Side-chain swaps in a minibinder against CheD

The site on the probable chemoreceptor glutamine deamidase CheD posed an awkward chemical problem. It consisted mostly of loops, which mixed greasy side chains with exposed backbone and a few charges, so a binder had to cover the nonpolar surface without stranding the polar groups. Every structure and outcome here was computed, and nothing was measured at the bench.

Target sequence: MSQAVNVGISDMKIVNVPNGLISYALGSCVGICIIDKAAKIAGMAHIMLPYNNNSDKSNVFKYADTGIDEMIRQMERLGGLRSRMIAKIAGGAKMFDIKGSSTIGNIGERNVAATKETLQKLKIKLFAEDVGLNYGRTITFDSVTGNLTIKSFGKDLKVI

Starting binder, 77 residues: SKEEELLVQAAVDKKDFEKVLEYIGENYKAKLVKISYRIVDGKDVFHYKYESEKGILNLYAIPDGDYIFVLVFFRRR

Predicted complex (target, then binder):
């Protein structure tokens, strides 16, 4: 991996081999990483909310359903094929453990569910995941290997 | 070190936001000392500064429909 391009909140980046992708401090948000090794491209989207129910056109990458769809379409325009694409995801944590509030504790869970539903509808294989729980994650996606490295405070590095 | 570290990026429901502010104070044993406001790129950004024995917590809140986007930074004393 030569250089890691930063993917901020509600954003998406596609890189060519050998460049990587990094996204920091994922709480309830989900990082969706997709690679097509034959086309030598990798993408990462950092979504905040599960569904674009109000047809918000100002930023499709804010939402799992529209963000994943648009990332895949852009990867296809660069020579990607869905049959070769694999996905790995991370994030969706319950960051603020507030008693009596299922909504705040469940936004991460809803983001993960929407991400998985969207990948399934779009026929993208989900190869690995590190989701939920109660800690933030910084993730780095390697376009050469397809490895997703996860760094969390106080935990050993995890590669999926 | 005095460098600022991003601890969290998360969306929260607007109705729960006051509870988030209380949680930050309790979980980090920190006192809210300043609230300020500015507009950045056309968005309202509220800043909640907390002080603790270990350092400064800066929470930024950006309202967006029914949700508030929250970033929490920490700087060690």

In the starting model, the binder's strand 1 hydrogen-bonded along the target loop from Y24 to S28, and its helix 1 lay against target F96, I98 and I104. Binder strand 5 covered target M48 and L49. Each mutant was built on, and compared with, the best design up to that point, the incumbent.

1. K14R left predicted binding essentially unchanged, and the starting design remained the incumbent. Neither lysine nor arginine at this helix 1 position kept in touch with the target, and the swap preserved the positive charge.

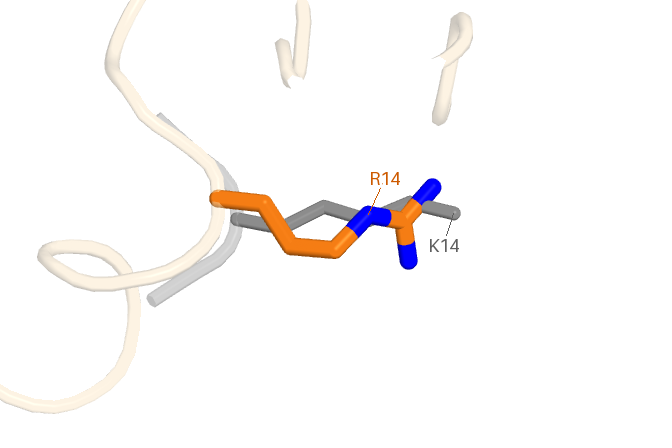
K14R, with the old side chain gray and the new one orange; target residues, blue in close-ups, are too distant to appear here. Dashes in these pictures mark polar contacts in a single prediction; only those that persist from model to model count as bonds in the text.

2. D16H/K19Q ranked about level with the incumbent and was not kept. In helix 1, histidine gave up the aspartate's hydrogen bond to target S101 but still met I104, while glutamine rested on target I98 as lysine had. Neither original charge appeared essential.

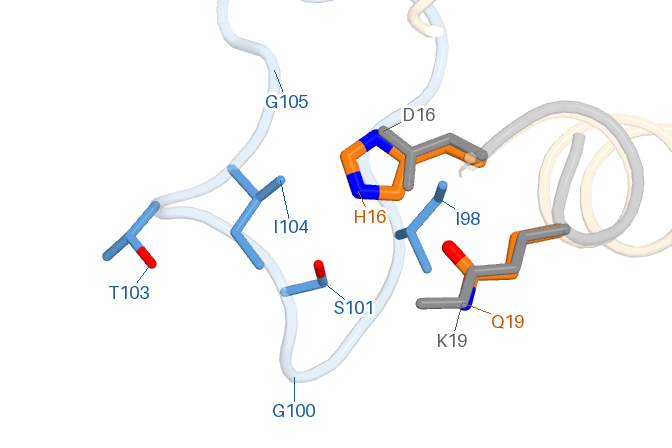
D16H/K19Q beside target I98, S101 and I104.

3. L71S ranked far better and became the incumbent. Neither residue at this strand 5 position held a lasting contact with the target, so direct contacts did not explain the gain. Elsewhere, binder Q9, D64 and F69 gained packing against target I9, K62 and L49, respectively, while binder D16 lost its hydrogen bond to target S101. The smaller side chain may have let the sheet settle more closely.

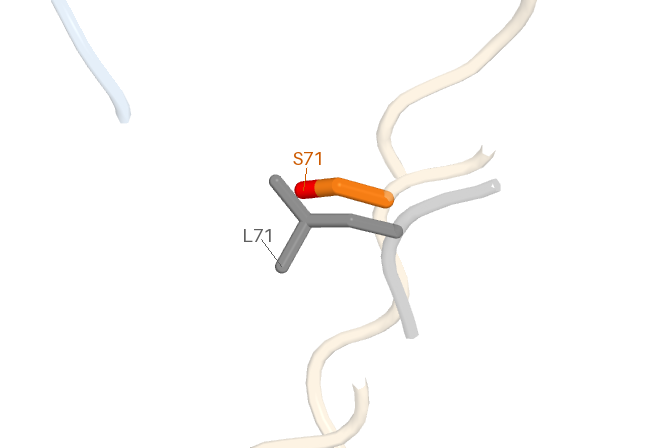
L71S, with no target residue near enough to draw.

4. F69A/R76P underperformed heavily in silico. On strand 5, binder F69 had spanned target I9, M48, L49 and K62, whereas alanine only grazed M48. Position 76 engaged the target in neither form. Losing the ring was the likelier cause, although proline can also disturb a strand.

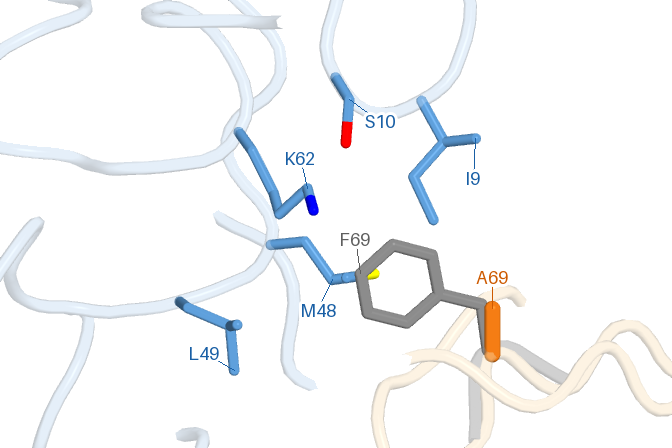
F69A among target I9, M48, L49 and K62.

5. With V8L, predicted binding was reduced. Leucine on strand 1 kept valine's contact with target M95 and also reached F96, but binder V20 and I24 came away from target I98 and F96, respectively. Its shape may have crowded helix 1 at this shared patch.

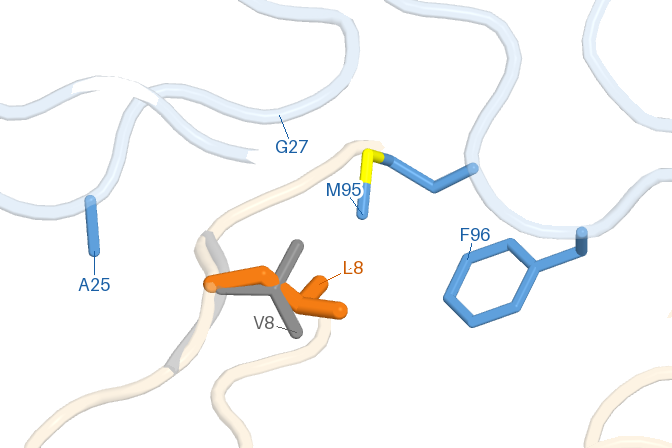
V8L near target A25, G27, M95 and F96.

6. V8K/A11V/K19W was far less likely to bind, by the model. Binder V8 had touched target M95, A11 had met target S28 and I107, and K19 had leaned on target I98. The mutant could not be placed reliably, leaving no new contacts to interpret. A charge beside methionine or extra bulk at either other position could have been responsible.

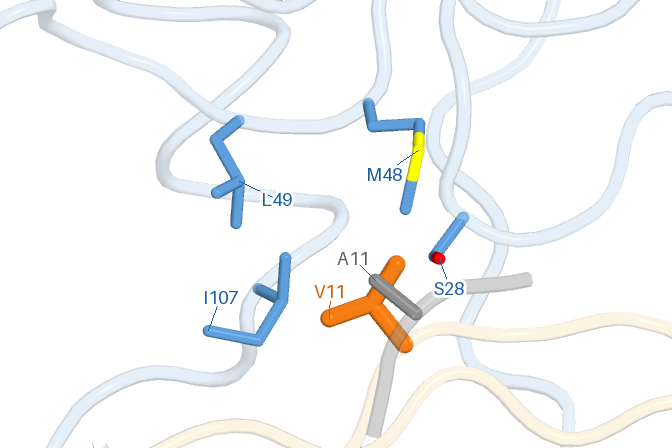
A11V with target S28, M48, L49 and I107.

7. A11T/D16K/Y23V ranked far worse. Threonine kept alanine's contacts and added a hydrogen bond to the backbone of target M48. In helix 1, however, valine lost the tyrosine's packing against target F96, and lysine only brushed target I98 and S101. Binder D64 also stopped packing against target K62. Uncovering F96 was a plausible cost, though the swaps were not separated.

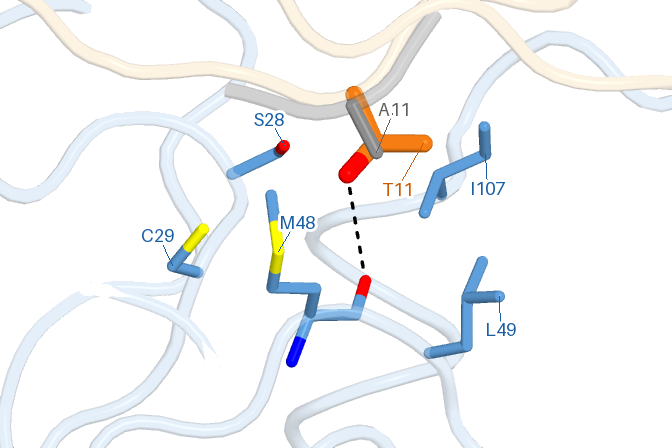
A11T beside target S28, C29, M48 and I107.

8. L6M made no appreciable difference to the ranking and was set aside. Methionine lay against target Y24 and A25 just as leucine had, suggesting that either nonpolar side chain suited this part of strand 1.

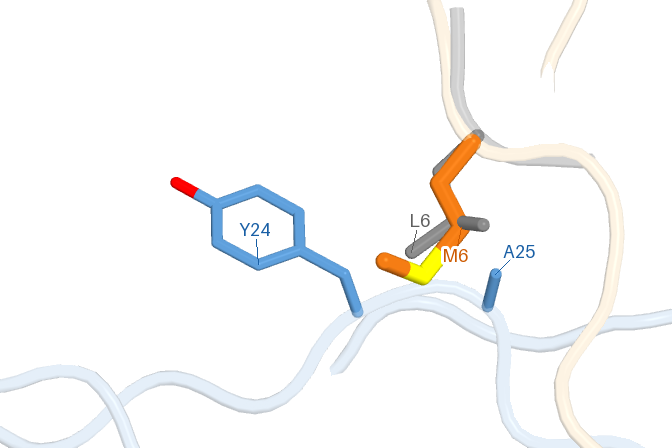
L6M next to target Y24 and A25.

9. Q9E/A11W/Y23L sharply reduced predicted binding. In the incumbent, binder Q9 and A11 had hydrogen-bonded through their backbones to target A25, G27 and S28, while binder Y23 covered target F96. No dependable arrangement emerged for the mutant. Tryptophan may have been too large for the paired strand, but the new charge and the lost tyrosine were also suspects.

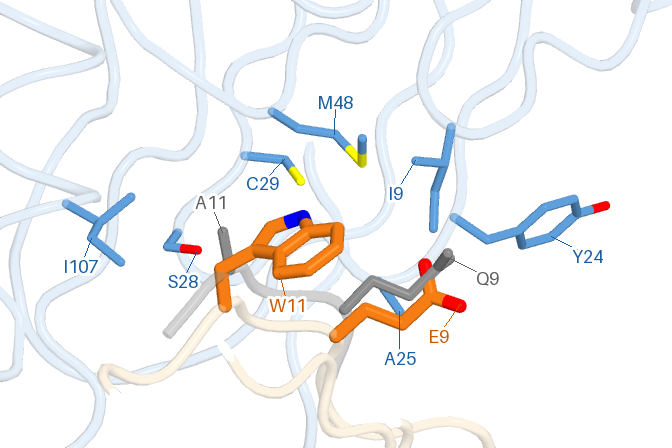
Q9E/A11W near target I9, A25, S28 and I107.

10. L7N/D13E/K19I outperformed the incumbent in silico, and all three swaps were carried forward. Glutamate, one carbon longer than aspartate, formed a salt bridge from strand 1 to target R110, where D13 had only skimmed target S102 and I107. Isoleucine met both target I98 and I104, while lysine had met only I98. Position 7 stayed at the fringe of target A25. The ion pair and added nonpolar contact probably outweighed the packing lost by binder V20 and I24, but no swap was tested alone.

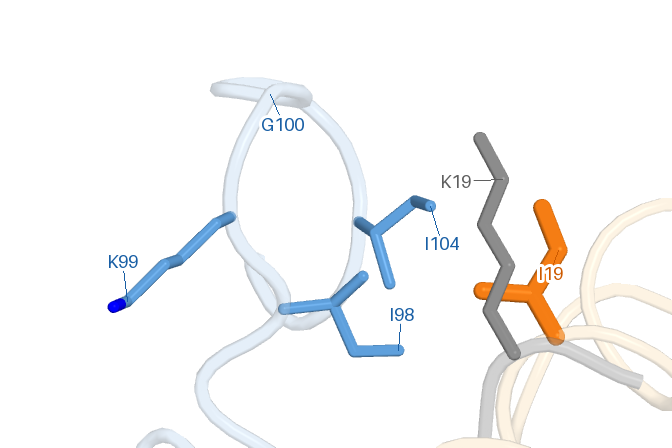
K19I with target I98, K99, G100 and I104.

11. E3P/V8F ranked better and took over as the incumbent. Loop position 3 had no persistent target contact before or after. Phenylalanine lay against target M95 and F96, where valine had met G27 and M95. Binder A10 and I24 also closed on target F96, and binder Q9 gained a backbone hydrogen bond with target S28. A flat ring may have fitted beside methionine and phenylalanine without the crowding suspected for leucine, although the proline could have contributed.

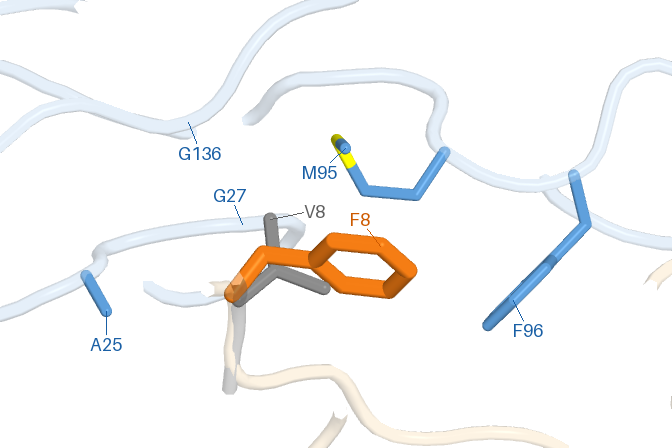
V8F beside target G27, M95, F96 and G136.

12. After N7V/Q9L/D16E, predicted binding was about the same, so the incumbent stood. Leucine kept glutamine's contact with target I9 and its backbone pairing, which needs no side-chain amide. Valine remained marginal at target A25. Glutamate added a hydrogen bond to the backbone of target G105, perhaps offset by binder I19 leaving target I104.

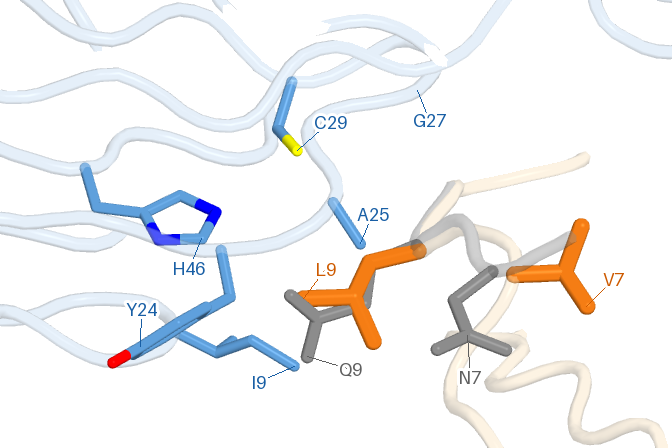
N7V/Q9L near target I9, Y24, A25 and G27.

13. Q9T/D16M/Y67L fell far below the incumbent in rank. Threonine preserved the backbone pairing and added target M48, and methionine still met target I104. On strand 5, leucine held target L49 but lacked the tyrosine's reach to I107. Binder E13 lost its salt bridge, and binder I19 and D64 lost packing against target I104 and K62. These scattered losses suggested a shifted binder, without singling out a swap.

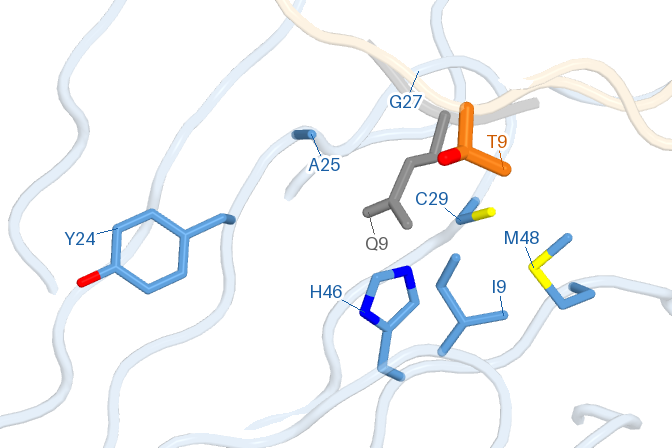
Q9T among target I9, A25, G27 and M48.

14. L6M/F17L/F69L was less likely to bind, by the model. Position 6 kept its contact with target F153, and position 17 in helix 1 stayed out of the interface. Leucine at 69 met target I9 in place of M48, L49 and K62, and binder D64 again lost its packing. Together with mutant 4, this pointed to a patch that preferred a broad ring.

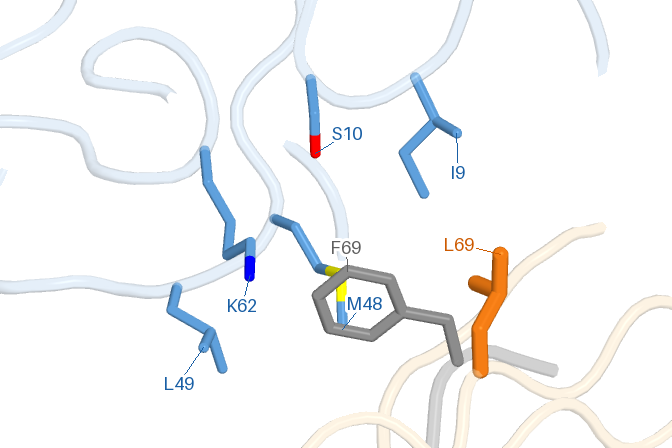
F69L with target I9, M48, L49 and K62.

15. N7L/I19K/R76P ranked on a par with the incumbent and was not adopted. Position 7 remained peripheral, lysine kept target I104 but lost I98, and proline gave up a faint contact with target F153. That R76P was tolerated here strengthened the case against F69A in mutant 4.

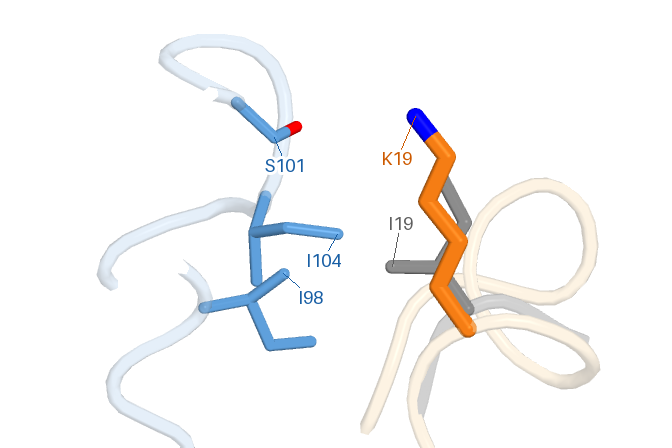
I19K beside target I98, S101 and I104.

16. F8L underperformed in silico. Leucine retained target M95 but lost F96, and the backbone hydrogen bond between binder Q9 and target S28 disappeared. This single swap suggested that the ring both filled the patch and helped seat strand 1.

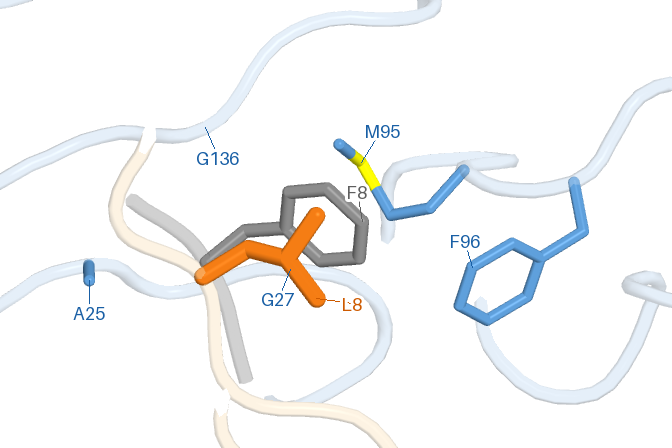
F8L near target G27, M95 and F96.

17. For A11G/E13Y, predicted binding was greatly reduced. Glycine kept the backbone hydrogen bond to target S28 but had no methyl group to offer I107. Tyrosine reached target I107, yet replaced the salt bridge to R110 with a hydrogen bond. Binder D64 also lost packing against target K62. A floppier strand, the missing ion pair, or both could have accounted for the drop.

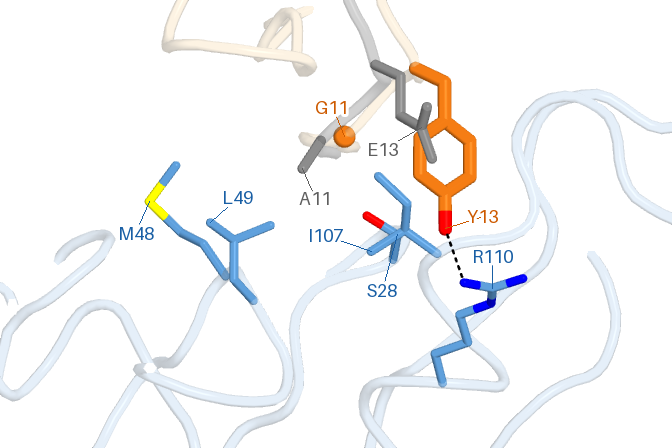
A11G/E13Y with target S28, I107 and R110.

The best design overall was mutant 11, which carried E3P/L7N/V8F/D13E/K19I/L71S. It ranked far better than the start, and its interface was predicted with confidence.

Final binder: SKPEELNFQAAVEKKDFEIVLEYIGENYKAKLVKISYRIVDGKDVFHYKYESEKGILNLYAIPDGDYIFVSVFFRRR

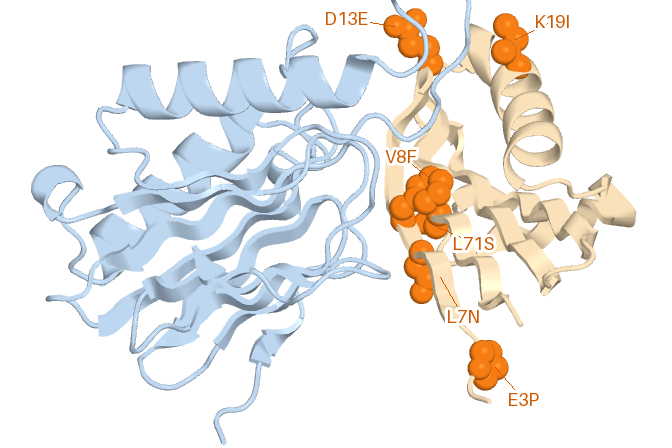
The whole final complex, with the target pale blue, the binder pale orange and side chains that differ from the start as orange spheres.

The predictions favored a binder whose strand 1 hydrogen-bonded to target A25, G27 and S28 through the backbone at positions 9 and 11. Glutamine or leucine served at 9. Alanine looked safest at 11, since every replacement ranked far worse, though always alongside other swaps. Around that strand, the model preferred aromatic cover for nonpolar patches: binder F8 on target M95 and F96, Y23 on target F96 and I98, Y67 on target L49 and I107, and F69 on target M48 and L49. Binder V12, V20 and I24 added aliphatic contact with target F96.

The favored design also paired acidic E13 and D64 with target R110 and K62, and had serine at 71, a large predicted gain without direct contact. Binder positions 6, 7, 14, 16 and 19 accepted some variation. The predictions argued against leucine at 8 or 71 and, less directly, against shrinking the interface aromatics or giving up the acid at 13.